# Fitting an antibody to the loops of a cupin domain

The site on this bacterial Cupin type-2 domain-containing protein poses a mixed chemical problem. It consists mostly of loops, where prolines and other nonpolar side chains lie among polar and charged groups, and a binder has to accommodate both. Every structure and every effect on binding described here is computed, not measured.

Target sequence: MSDAKVVRLEDTEVVPFGPLAHYQPIIGDDEGTTPIRTGIQTSQPGYEAPLHSHPYLEILHILDGTAEAWFEGHEDRKVLLRKGDTIALPPGVPHSFRVVGDEVLRLLGTHVSPRRIVAYRDGGPTDGRGYRVDDSETPGPDRS

Starting antibody Fv: VH: QITLKESGPTLVKPTQTLTLTCTFSGFSNSLSLVNVSWIRQPPGKALEWLASIDFLDWKAYNPSLKSRLTVTKDTSKNQVVLTMTNMDPVDTATYYCARTEKFAFAYWGQGTLVTVSS VL: DIQMTQSPSSLSTSVGDRVTITCRASQDVVNVLAWYQQKPGKAPKLLIYDFDKLGSGVASRFSGSGSGTDFTFTISSLQPEDVATYFCQQSIEFPWTFGQGTKLEIK

This is the structural model for those sequences.
Amino acid sequence: MSDAKVVRLEDTEVVPFGPLAHYQPIIGDDEGTTPIRTGIQTSQPGYEAPLHSHPYLEILHILDGTAEAWFEGHEDRKVLLRKGDTIALPPGVPHSFRVVGDEVLRLLGTHVSPRRIVAYRDGGPTDGRGYRVDDSETPGPDRS
Amino acid sequence: QITLKESGPTLVKPTQTLTLTCTFSGFSNSLSLVNVSWIRQPPGKALEWLASIDFLDWKAYNPSLKSRLTVTKDTSKNQVVLTMTNMDPVDTATYYCARTEKFAFAYWGQGTLVTVSS
Amino acid sequence: DIQMTQSPSSLSTSVGDRVTITCRASQDVVNVLAWYQQKPGKAPKLLIYDFDKLGSGVASRFSGSGSGTDFTFTISSLQPEDVATYFCQQSIEFPWTFGQGTKLEIK
């Protein structure tokens, strides 16, 4: 029998998303035993996520700061997201977001999947855990 | 046991609108919790994905057919409806509805052949 | 759009033989790839999802392997009931696309 699972953010792994962001996985494991995965992304001013998609629903809830998000081909229709706002991103549609202004962005990401799966438009490979290869080494567009 | 069944006309004239209904049965969960797609197969040819509607009522359409397609969901009747306008003989195909599970089409209807001719 | 190309287009072998069908995607599908079996006049049946996972109730003689853009479907020992057309399919990105199919026959 399992008890409630408590994850304290200070005890989580920190996954670099380039020089301007990092990700801390909360719910989920490498064996895919949970139906969803959650994590906290912290992104500095100037951060822009690489254009990407998931085969599943992704939900982003803004905890701090401000972001704008858009879909591929609709960059003229960006959606502004502030603290307390939630965006639900449909499967199979490439999208991106960036930090707006000079405050740090923090968001809670939810992936409706036991496994982290990310397809980058630029074809950048992912490791066996679904994280972008070389994010810890190279500045530039990043992916959460 | 989950079943899907397509229903609608089997013969349609060019320029007419096709309406197909996918009905779910043997199903304990609400239709509002599932992802449904329409796929077609012209005789002797590959499968072609047409449209999907998910549990949030988000709709996706094959870009080559987007202006002709509408997909809707009626959870009270356990039905998903596909409408395709301006039918042409090249649209003759077997039309399937399917439910997505684990990013694949795990449950399929038996299919319905729709012939478009004058 | 992601183009899926299968090889061979048709194949004729004997009961008990090992069968191999390949599928190539025009771009990385991040292993979100499925294989289907379709018998004449019937709907497709899911065999493999996530490139190498067996669908529910699927016989263990079926398997999938590969990565990135190159995937292989294998029947370890062909049975008479395996005569069908086999399709690969990606669902990483809309529009979801299928391979053209491989028709499998017994000599």

H: and L: mark the antibody's heavy and light chains, and unprefixed residues belong to the target. Numbering is sequential along each chain. Each mutant is built from the incumbent, the best design so far, and compared with it.

## H:W58L + L:E93S

In CDR-H2, H:W58 lies across L57, A88, L89, P90 and P91, while L:E93 in CDR-L3 forms a salt bridge with R121. The mutant ranks far lower and is dropped. It cannot be placed reliably on the target, so its contacts are unknown. Losing the broad indole ring, the charge pair or both could be responsible.

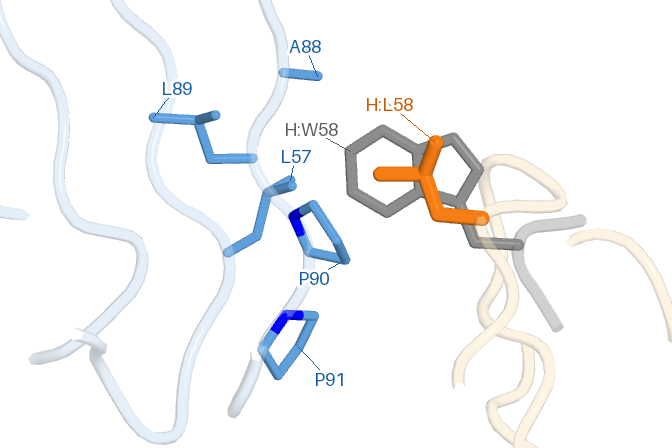
H:W58L beside L57 and A88 to P91, with the old side chain gray, the new one orange and target residues blue. Dashes in these pictures mark polar contacts in a single prediction; the text counts only contacts that most of the models share.

## L:S91T + L:I92M

Within CDR-L3, L:S91 grazes P55 and L:I92 rests on P55 and A119. The mutant is predicted to bind better and becomes the incumbent. Threonine remains marginal, but methionine extends to H54 and I117, and L:E93 gains a hydrogen bond to S53. Methionine's flexible reach is a plausible cause, though the mutations are not tested separately.

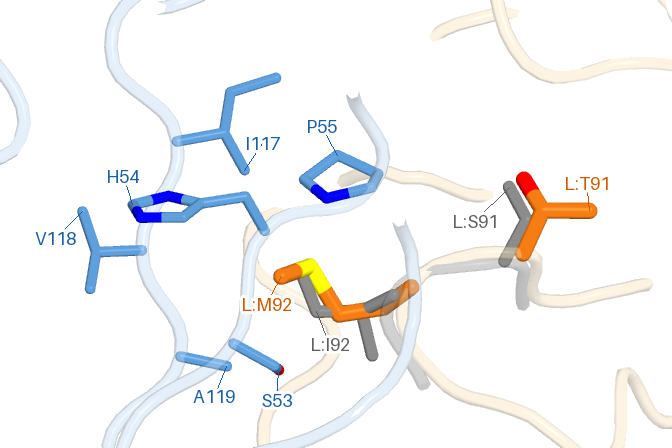
L:I92M and L:S91T with H54, P55, I117 and A119.

## L:F94L

L:F94 of CDR-L3 contacts P91 and G92, and its backbone hydrogen-bonds to that of G92. Leucine ranks higher and is kept. It gives up P91 but preserves the G92 interactions, and L:W96 now meets G92 too. Meanwhile L:E93 loses S53 and sits near the like-charged E72. The smaller side chain may let the loop settle differently.

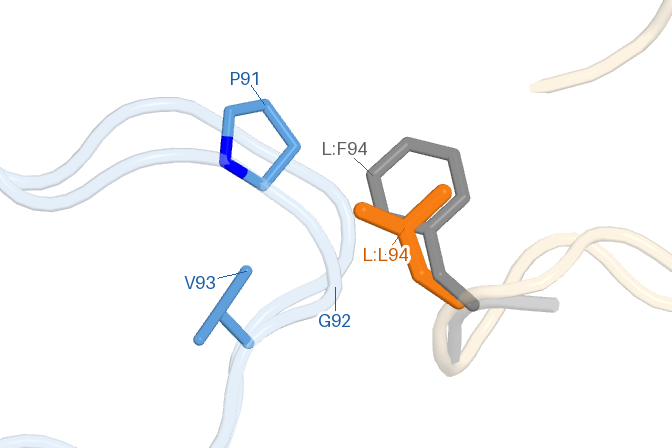
L:F94L next to P91, G92 and V93.

## H:N35D + H:K102D + L:F51A + L:E93D

H:N35 (CDR-H1), H:K102 (CDR-H3) and L:F51 (CDR-L2) have no lasting target contact. L:E93 touches P94 and pairs with R121, but lies close to E72. The combination is expected to help and carries forward. L:D93 exchanges those interactions for a hydrogen bond to S53. Relief of repulsion may contribute, as may indirect effects of the other mutations.

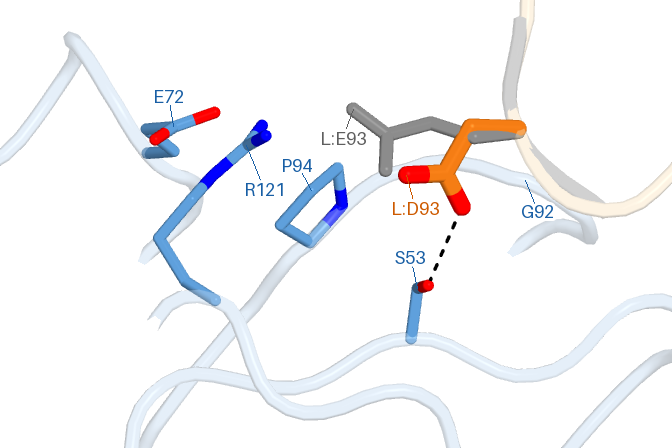
L:E93D among S53, E72, P94 and R121.

## H:L56M + L:D93F

H:L56 in CDR-H2 leans on L57, and L:D93 bonds to S53. The mutant ranks about level, so the incumbent stays. Methionine only brushes A88, whereas phenylalanine covers S53, P94, A119 and R121. L:M92 also picks up packing and a backbone hydrogen bond with S53. Gains and losses may cancel.

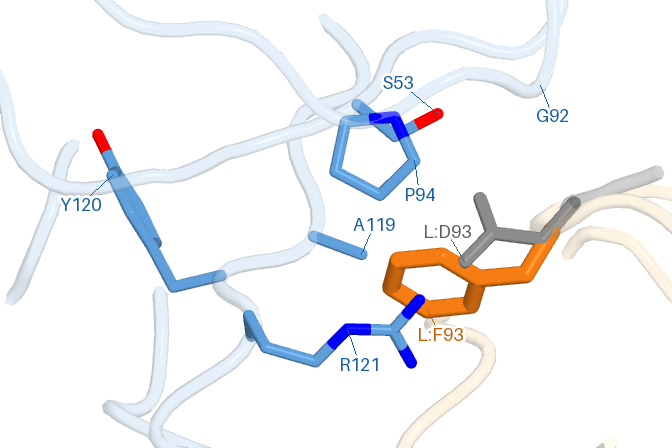
L:D93F with S53, P94, A119 and R121.

## H:L56D + H:F103L

H:L56 contacts L57, and H:F103 in CDR-H3 sits against P55, Y56 and I117. This pair is predicted to bind worse and is set aside. Aspartate finds no stable partner, and leucine retains only P55. H:F55 also loses L57, H:W58 loses L89 and L:W96 loses G92. Reduced nonpolar burial is the likely cost.

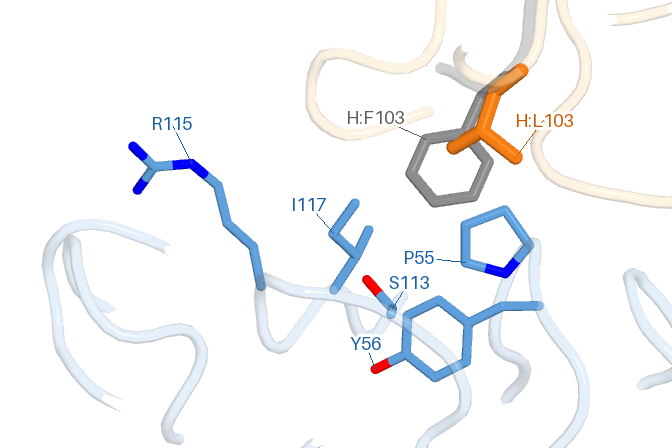
H:F103L near P55, Y56 and I117.

## H:F103R + L:L94I

The H:F103 ring covers P55, Y56 and I117, while L:L94 holds G92. The mutant ranks far below the incumbent, which stands. Isoleucine preserves the G92 interactions and adds V93, but arginine keeps only P55. H:F55 and H:L56 leave L57, and the salt bridge from L:D50 to R115 breaks. A positive charge on a nonpolar patch near R115 seems the likelier culprit.

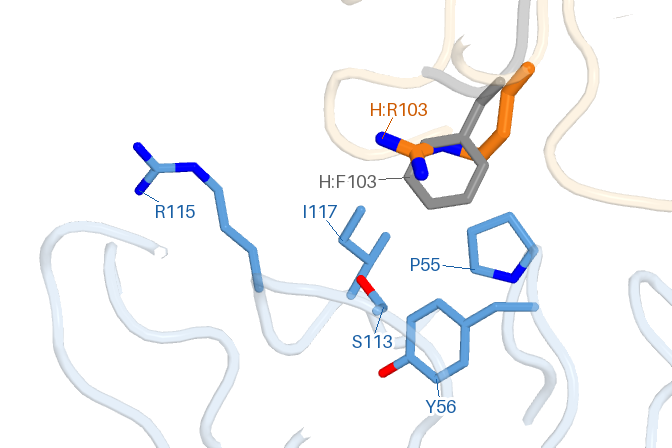
H:F103R with P55, Y56, R115 and I117.

## L:D50L + L:D93S

L:D50 in CDR-L2 pairs with R115, and L:D93 hydrogen-bonds to S53. Replacing them is expected to hurt badly, and neither mutation is kept. Leucine merely skims I117, serine does little more at S53 and G92, and L:L94 loses its packing against G92. R115 now has L:K53 nearby, suggesting that attraction has given way to repulsion.

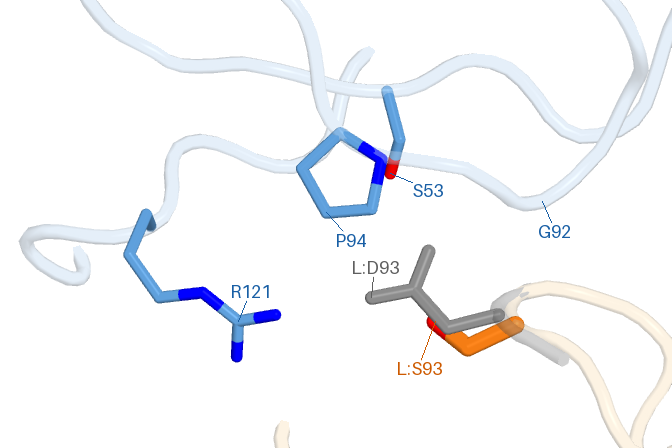
L:D93S beside S53, G92, P94 and R121.

## H:A60F + L:N31D

H:A60 in CDR-H2 makes no persistent contact, and L:N31 in CDR-L1 lightly touches R115 and I117. The mutant is predicted to bind better and takes over as incumbent. Phenylalanine reaches P90 and aspartate forms a salt bridge with R115, although H:F55 slips off L57. Both ring-on-proline packing and charge pairing could contribute.

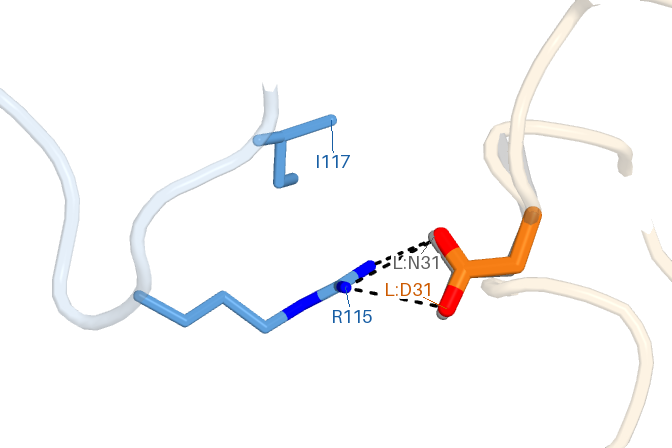
L:N31D with R115 and I117.

## H:S28L + H:D54F

Neither H:S28 in CDR-H1 nor H:D54 in CDR-H2 engages the target consistently. The mutant ranks higher, and both mutations carry forward. H:F54 lies on P91, and H:F55 regains L57 as H:L56 releases it. H:L28 has no regular partner. The gain could reflect new packing, removal of an acid beside a nonpolar surface, or an indirect effect of H:L28.

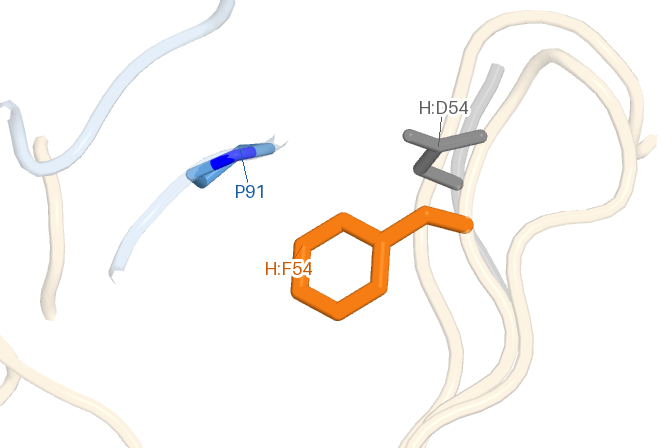
H:D54F next to P91.

## L:V32Y + L:W96R

L:V32 in CDR-L1 fits against P55 and I117, and L:W96 in CDR-L3 against G92. Predicted binding is far worse, so the incumbent remains. Tyrosine keeps valine's partners, but arginine loses touch with the target. H:F103 also loses I117, and L:V30 loses A119. Tyrosine may crowd its neighbors, while arginine puts a charge in place of a packed ring.

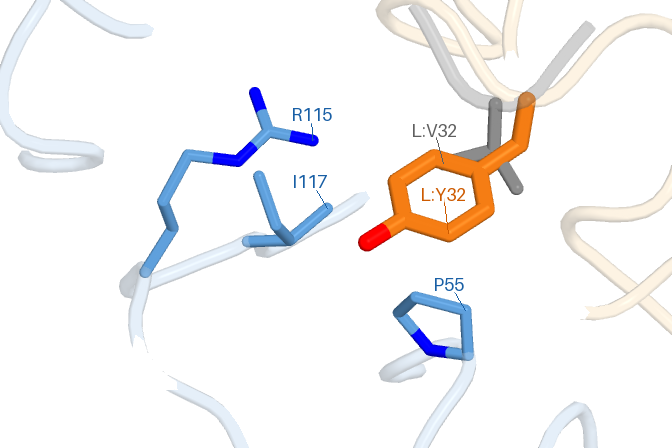
L:V32Y near P55, R115 and I117.

## H:F60V + L:M92I

H:F60 now contacts P90 and V93, while L:M92 spans H54, P55, I117 and A119. The mutant ranks much lower and is discarded. Valine scarcely reaches V93, and isoleucine retains only P55 and A119. L:Q27 loses a hydrogen bond to R121, and L:V30 parts from A119. These shorter, branched side chains probably lack the reach, though their shares of the loss are unresolved.

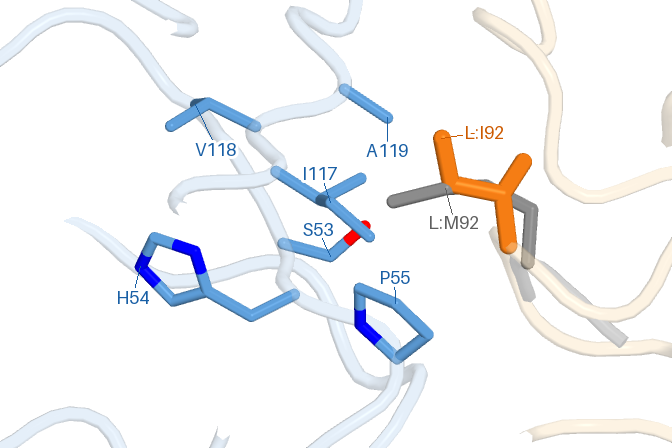
L:M92I with H54, P55, I117 and A119.

## H:F54A

H:F54 rests on P91. Alanine leaves predicted binding essentially unchanged, and the incumbent keeps phenylalanine. The side chain's P91 contact disappears, so it seems to matter little. The earlier gain from H:S28L + H:D54F may therefore owe more to removing aspartate, or to H:L28, than to the ring.

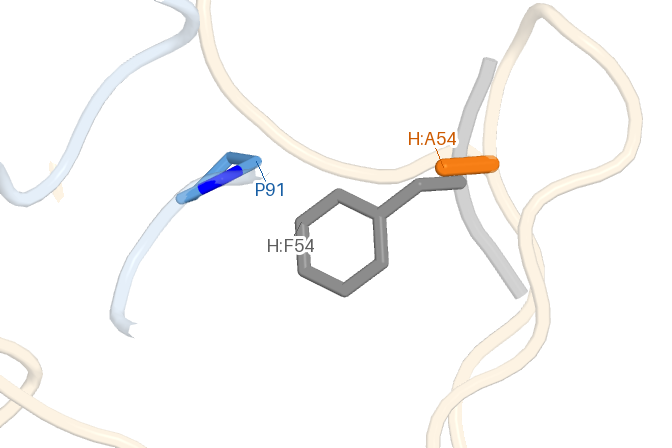
H:F54A beside P91.

## L:M92Y

L:M92 lies against H54, P55, I117 and A119. Tyrosine is predicted to bind far worse and is rejected. No dependable bound arrangement emerges, so contacts cannot explain the result. A rigid, bulky ring plausibly fails to fit where methionine can bend.

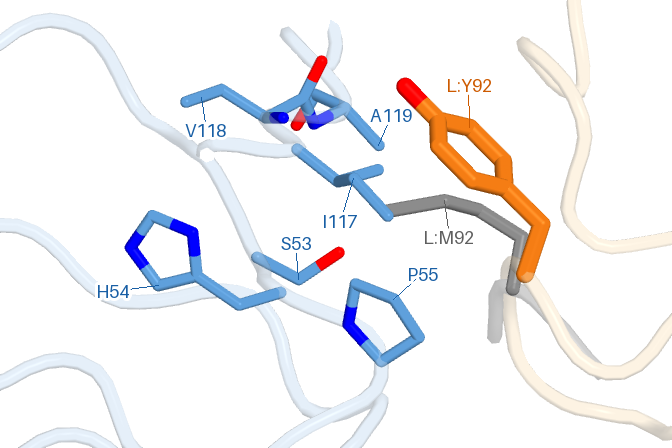
L:M92Y among H54, P55, I117 and A119.

## The final design

The best design is the incumbent established by H:S28L + H:D54F, and it ranks far higher than the start, with a confidently predicted interface. Its heavy chain carries H:S28L + H:N35D + H:D54F + H:A60F + H:K102D, and its light chain L:N31D + L:F51A + L:S91T + L:I92M + L:E93D + L:F94L.

Final sequences: VH: QITLKESGPTLVKPTQTLTLTCTFSGFLNSLSLVDVSWIRQPPGKALEWLASIFFLDWKFYNPSLKSRLTVTKDTSKNQVVLTMTNMDPVDTATYYCARTEDFAFAYWGQGTLVTVSS VL: DIQMTQSPSSLSTSVGDRVTITCRASQDVVDVLAWYQQKPGKAPKLLIYDADKLGSGVASRFSGSGSGTDFTFTISSLQPEDVATYFCQQTMDLPWTFGQGTKLEIK

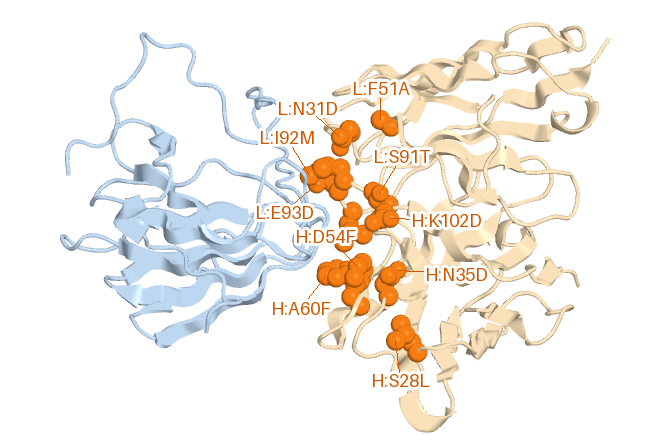
The final complex, with the target pale blue, the binder pale orange and side chains that differ from the start as orange spheres.

## What this target wants

The predictions favor nonpolar cover over two patches. Around P55 and I117, that means aromatic H:F103, compact L:V32 and long, flexible L:M92. Across L57 and A88 to V93, it means the rings of H:W58, H:F60 and L:W96, with L:L94 bonding to the G92 backbone. Among polar contacts, they favor the acids L:D31 and L:D50 facing R115. H:54 accepts a ring or a methyl group, and L:93 may accept either hydrogen-bonding aspartate or phenylalanine.

The predictions disfavor tyrosine at L:92 and prefer leucine to phenylalanine at L:94, both from single mutations. Less certainly, since the evidence comes from pairs, they argue against shrinking H:W58, H:F60 or H:F103, enlarging L:V32, placing arginine at H:103 or L:96, and removing the acid at L:50.